Scientist: The target is a bacterial HNH nuclease domain-containing protein: MQLETWIDYREENWEEGYKIGLSNYGQVRSYNKNPKGNIIKGGHINGYITVNIKLAGGKRRNFYLHKLLAKAFLKAGENEKAVLHLNHDKTDNRITNLKWATHKERYAHQKTSPLDIKRRTSGERHYTKLSYAEAKVLKKKLLDPNRRTRLKVLAKQFGVSEMQLHRIKTGENWGDLQV

The starting design is a 94-residue minibinder: MSDEEREERRAELEALAAAFNGDAPSAEELGRVLDRVKARLAARGLDPESVDEAALLDVLQYALEEYRDAGSDEERRADLEDWEEYMEEEARGE

Predicted structure:
């Protein structure tokens, strides 16, 4: 078992002087309040963990944590512009689970995931803008026979389409989520 | 394509783009990508109605995951055009 190693990391277009700490176990720390750093959880986009960073121009942007970690700890080969999760767990950002790959290699790898295999056999499709906690609350509301909130209102509240609500209700999306 | 099918496709593409917090091409632009792929498949003799649009959407979603990390907006769009070959492969079952 490797000891945890931390690298300070920044990109040129980030706010001047701003950096984060990245660990080989997939953790992130901020130095805003504490020079030793505070662990931050990040957000989720499409099931991936993200870090929200202020750019030099003052705008904020989400960055995929797995990409930042691969840039910090791993060396990309020629034409390797994508980063894949070897075990198909988008939240498992240990560097031992990450690999630089060509787009073709990453797409081929994704086709072997259990979720992608289920989609090919069932025809259902998933997009995930929602966090796990948000999806759990939303699914509970959708399955509540006494719900009075209209689907259109729920879609707006959670930032999803009515089609996505239908897919969550039928189990096409978030089918494995227990509520 | 029926009015219902057009509306569902538009809603699907809007949902796909929204999953990237506005850092993605518009649903209209994504629809043009799908239309270009279908046109090329038809030119090669494949029946456009036999095309598995769900498979094309899989490749498109995958391409959009890389879109956020590309450089300029022009580079990002060029990457989507390169992904059209992979969409054709998926549609043919390759």
């Amino acid at each position: 078992m490797q000891l945890e190693t931390w690298i300070d990391y920044r990109e040129e277009n980030w706010e001047e002087g701003y950096k984060i700490g990245l660990s080989n176990y997939g953790q992130v720390r901020s130095y805003n309040k504490n020079p030793k750093g505070n662990i931050i959880k990040g957000g989720h986009i499409n099931g991936y963990i993200t870090v929200n960073i202020k750019l030099a121009g003052g705008k904020r942007r989400n960055f995929y944590l797995h990409k930042l970690l691969a840039k910090a700890f791993l060396k990309a080969g020629e034409n390797e512009k994508a980063v894949l999760h070897l075990n198909h767990d988008k939240t498992d950002n240990r560097i031992t689970n990450l690999k630089w790959a060509t787009h073709k290699e990453r797409y081929a790898h994704q086709k072997t995931s259990p979720l992608d295999i289920k989609r090919r056999t069932s025809g259902e499709r998933h997009y995930t803008k929602l966090s796990y906690a948000e999806a759990k609350v939303l699914k509970k509301k959708l399955l509540d026979p006494n719900r009075r909130t209209r689907l259109k209102v729920l879609a707006k509240q959670f930032g999803v389409s009515e089609m996505q609500l239908h897919r969550i209700k039928t189990g096409e999306n978030w089918g494995d989520l227990q509520v | 394509m029926s009015d219902e099918e057009r509306e569902e496709r538009r809603a699907e593409l809007e949902a796909l783009a929204a999953a990237f917090n506005g850092d993605a091409p518009s649903a209209e632009e994504l629809g043009r990508v799908l239309d270009r792929v279908k046109a090329r498949l038809a030119a090669r003799g494949l029946d456009p109605e036999s095309v598995d649009e769900a498979a094309l959407l899989d490749v498109l979603q995958y391409a959009l995951e890389e879109y956020r990390d590309a450089g300029s907006d022009e580079e990002r769009r060029a990457d989507l055009e390169d992904w059209e070959e992979y969409m054709e492969e998926e549609a043919r079952g390759e």

How does it sit on the target?

Colleague: The model cannot place this helical binder with any certainty. All the structures and binding changes here are computed from predicted interfaces, not measured.

Scientist: The first trial pairs the binder mutations E66F in helix 3 and Y86R in helix 4. What happens?

Colleague: The variant is predicted to bind more weakly. An acid becomes aromatic and an aromatic becomes basic, but neither design has a reliable pose, so contacts cannot say why. The start remains our baseline, the best design so far.

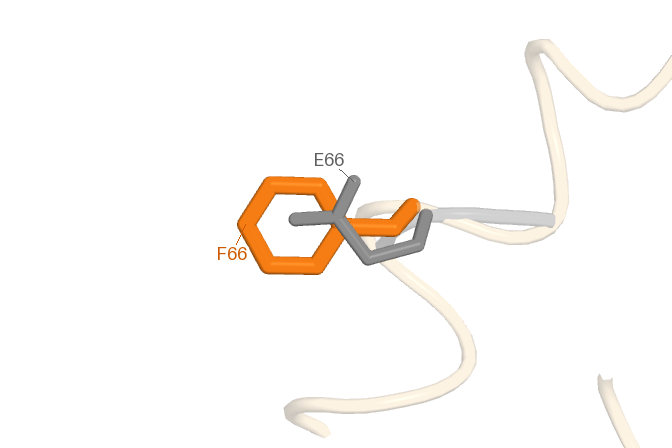
E66F, with the old side chain gray and the new one orange; target residues, blue in close-ups, are too distant to appear here. In every panel, a dashed line is a polar contact in that particular model; the text follows the consensus of the predictions, so the two can differ.

Scientist: What about W83Y, in helix 4?

Colleague: Predicted affinity is higher, and this becomes the baseline. The binder now takes a defined position, with Y83 resting against target H103 and hydrogen bonding to it and to target R106. Tyrosine plausibly suits this polar patch because it offers a smaller ring tipped with a hydroxyl.

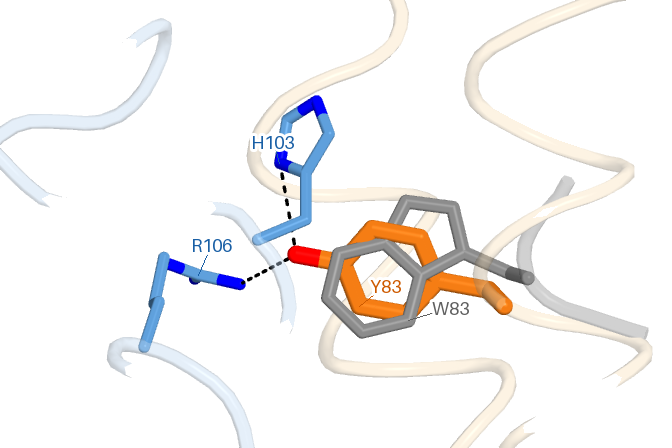
W83Y beside target H103 and R106.

Scientist: And A19Q, in helix 1?

Colleague: It underperforms in silico and is dropped. Alanine just grazes target N46, and with glutamine the binder's placement becomes uncertain. There may be little room for a longer side chain.

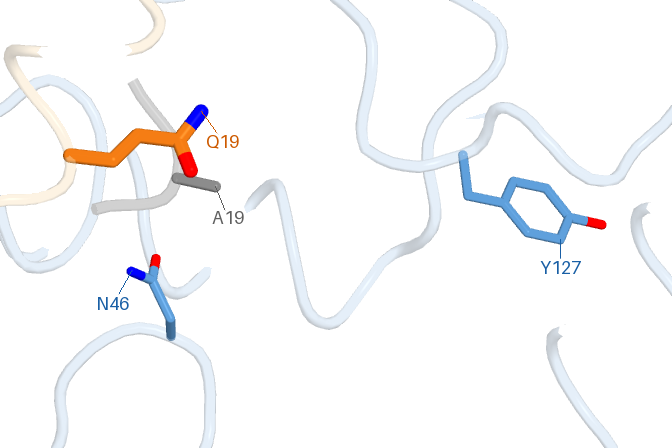
A19Q with target N46 and Y127.

Scientist: How do R10K in helix 1 and Q61M in helix 3 fare together?

Colleague: The pair is predicted to bind worse, so the baseline stays. R10 has no persistent partner, while Q61 brushes target N46 and R119. The variant has no dependable pose. Methionine may suit those polar neighbors less well, though the two mutations aren't separated.

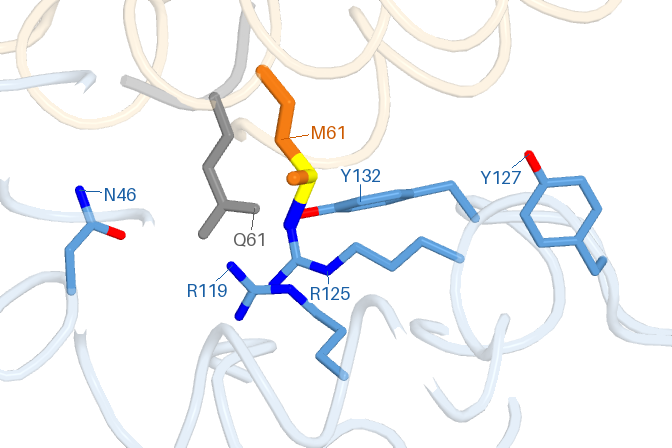
Q61M with target residues including N46 and R119.

Scientist: What comes of E12K in helix 1 with D82E in helix 4?

Colleague: That design is predicted to bind far more tightly, and both mutations carry forward. Where D82 only skims target H103, the longer glutamate lies against it. Position 12 makes no lasting contact either way. The binder shifts, and its E65 loses a hydrogen bond to target Q110. Better packing may help, but so may the charge reversal at 12.

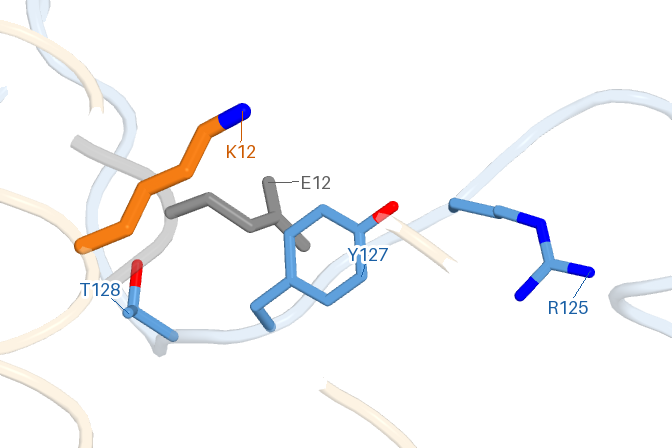
E12K with target R125, Y127 and T128.

Scientist: What does D79V do in helix 4?

Colleague: It makes the design far less likely to bind, by the model. D79 forms a salt bridge with target K81 and both touches and hydrogen bonds to target H103. Valine can make neither polar interaction, which probably explains why no clear pose remains. The aspartate stays.

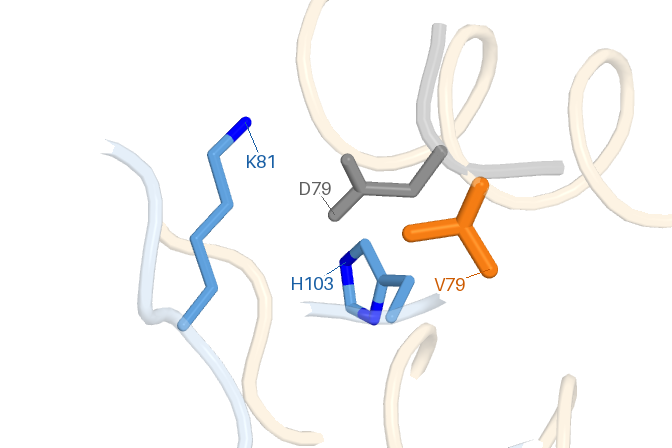
D79V beside target K81 and H103.

Scientist: And D52V, in the loop before helix 3?

Colleague: Predicted affinity is much lower, so it isn't kept. D52 lightly touches target Y127, whereas valine settles against target H126 and Y127 in a shifted pose. That added packing doesn't explain the drop, though losing a negative charge against a basic target might.

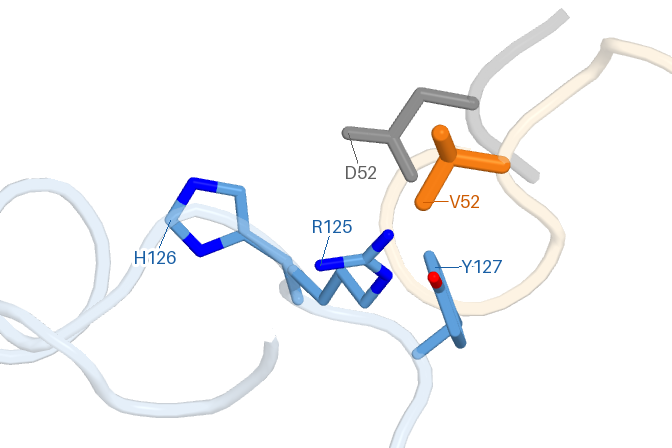
D52V with target R125, H126 and Y127.

Scientist: Next, A54N and L57E, both in helix 3?

Colleague: They underperform by a wide margin in silico, leaving the baseline unchanged. Neither original residue consistently meets the target, and both replacements graze target Y127. The binder moves, bringing its E90 against target Y107. These contacts offer no clear cause.

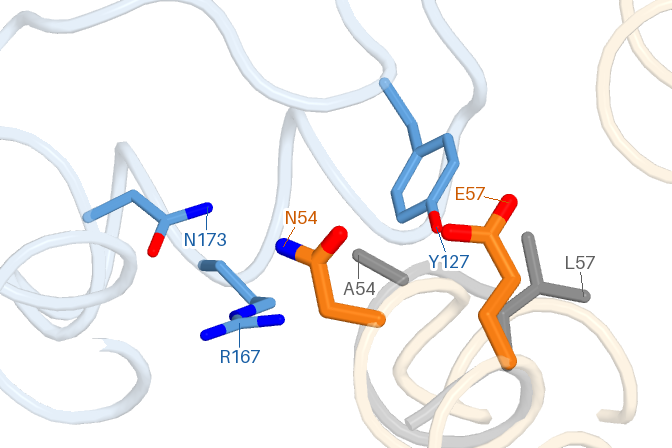
A54N and L57E with target Y127, R167 and N173.

Scientist: How about V59I, in the same helix?

Colleague: It is predicted to bind far more weakly, and valine is retained. V59 sits against target Y107, but with isoleucine the model cannot settle on a placement. The difference is a single methylene, which suggests a snug fit at that ring.

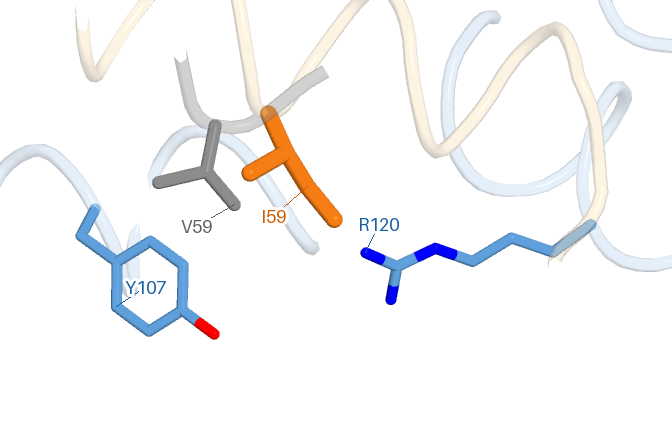
V59I beside target Y107 and R120.

Scientist: What if E65D in helix 3 is combined with Y86V in helix 4?

Colleague: Predicted affinity falls sharply, and neither is kept. E65 forms salt bridges with target K90 and R106 and hydrogen bonds with target N46 and Y48. Y86 lies against target H103, K104 and Y107, and hydrogen bonds to the K104 backbone. The variant lacks a reliable pose. Aspartate may be too short, and valine has neither ring nor hydroxyl, so either could be responsible.

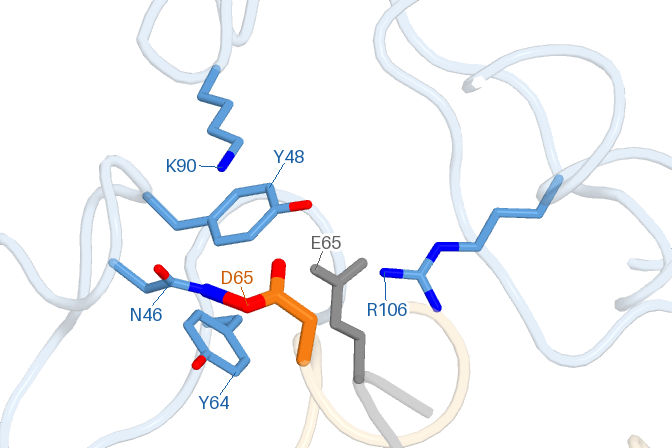
E65D among target N46, Y48, Y64, K90 and R106.

Scientist: And E65W with E82D?

Colleague: By the model, this variant is much less likely to bind, so the baseline holds. Tryptophan cannot reproduce the salt bridges of E65, and E82D shortens a side chain that leans on target H103. Both could contribute, but the pose is too uncertain to tell.

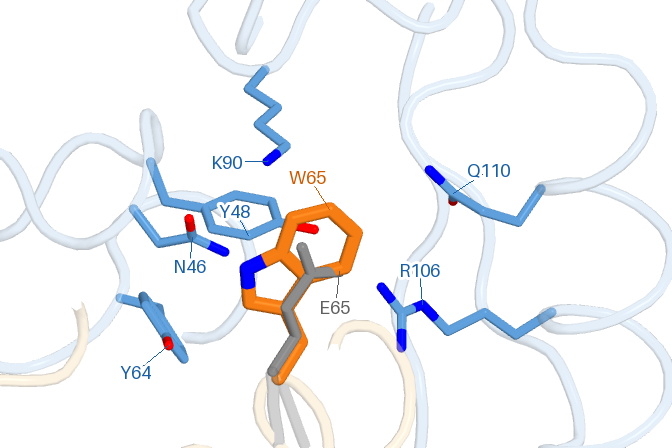
E65W with target residues including Y48, K90 and R106.

Scientist: What about E7W in helix 1 with E82H?

Colleague: The combination is predicted to bind far worse and is set aside. E7 has no stable contact, while W7 nestles against target S131, Y132, A135, W174 and L177. Histidine at 82 still meets target H103. However, the pose changes and binder D79 loses its salt bridge to target K81, so the new patch may come at the expense of the existing interface.

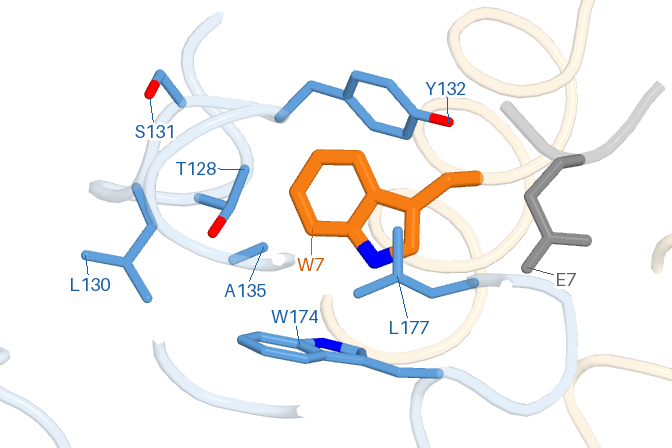
E7W with target residues including S131, Y132, A135, W174 and L177.

Scientist: How does the trial with F20V, in the loop after helix 1, and Y62F, in helix 3, turn out?

Colleague: It outperforms the baseline in silico and replaces it. Position 20 gives up its packing against target N46. F62 loses tyrosine's hydrogen bond to target D116, but keeps its backbone hydrogen bond to target R106 and now lies against that arginine as well as target Y107 and Q110.

As the binder shifts, its K12 meets target E134, its A19 backbone hydrogen bonds to target N46, and its N21 to the backbone of target N62. Some contacts go, including the hydrogen bond from binder E65 to target N46. The loop may seat better, but neither mutation can be credited alone.

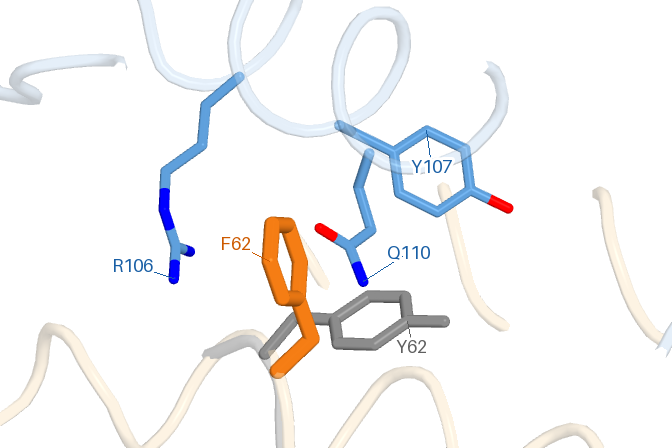
Y62F beside target R106, Y107 and Q110.

Scientist: And A55F with D69F, at opposite ends of helix 3?

Colleague: Predicted binding is much weaker, so both are discarded. A55 skims target R125, whereas F55 rests on target Y107. F69 keeps contact with target Y64, but only packs against target K67, where D69 makes a salt bridge. The binder repositions, losing the contacts just gained by K12, A19 and N21. Added aromatic packing apparently cannot offset those losses.

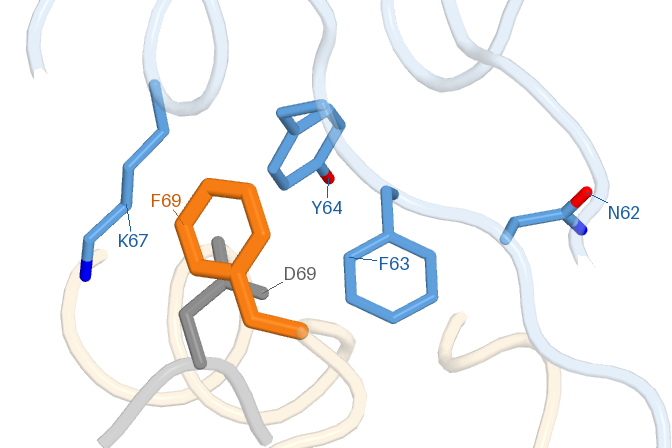
D69F with target N62, F63, Y64 and K67.

Scientist: What does R68P do in helix 3?

Colleague: It lowers predicted affinity, so arginine stays. R68 sits near the like charge of target R61, while proline contacts target I45, N62, F63 and Y64. The pose shifts, and the hydrogen bonds from binder A19 and N21 disappear. Proline may distort the helix enough to outweigh any relief from repulsion.

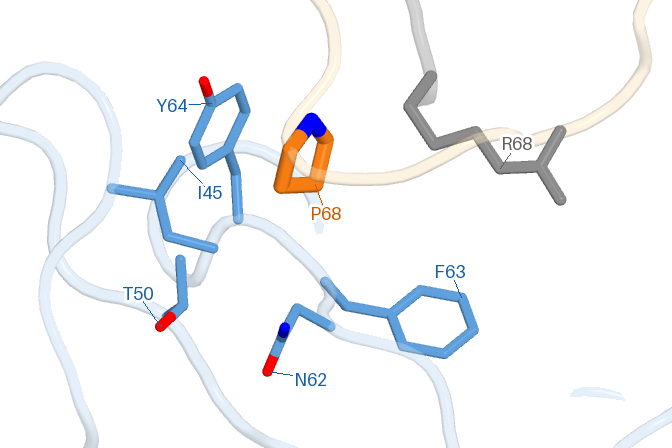
R68P with target I45, T50, N62, F63 and Y64.

Scientist: Which design is best overall?

Colleague: The one carrying E12K, F20V, Y62F, D82E and W83Y. Its interface is confidently modelled, and it is predicted to bind far more tightly than the start: MSDEEREERRAKLEALAAAVNGDAPSAEELGRVLDRVKARLAARGLDPESVDEAALLDVLQFALEEYRDAGSDEERRADLEEYEEYMEEEARGE

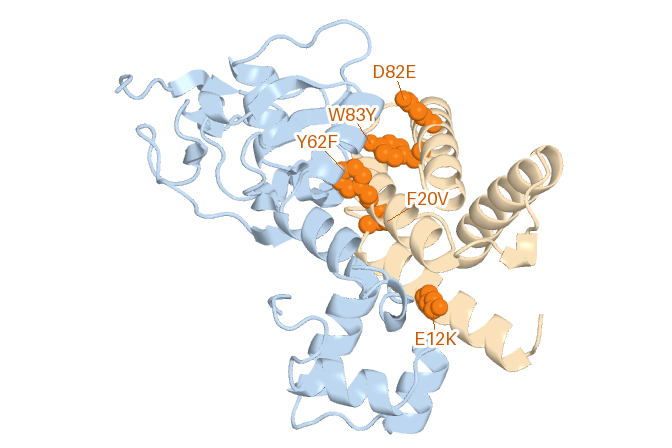
The final complex, with the target pale blue, the binder pale orange and side chains that differ from the start as orange spheres.

Scientist: So what does this target want from a binder?

Colleague: The predictions favor acids facing its lysines and arginines. Binder D52 pairs with target R125, D58 with R119, E65 with K90 and R106, E66 with K67 and R106, D69 with K67, D79 with K81, and E90 with R120.

Among those charges, they favor closely fitted packing from helices 3 and 4: valine at 59 and aromatic rings at 62 and 86 against target Y107, and tyrosine at 83 hydrogen bonding to target H103 and R106. Binder A19 and N21 add hydrogen bonds from the end of helix 1 and its loop. K12 with E82, and V20 with F62, are supported only as pairs.

The predictions argue against swapping interface acids for hydrophobic residues, enlarging positions 19 or 59, or putting proline at 68. Extra packing is no guarantee of better predicted binding, especially when it displaces salt bridges or hydrogen bonds.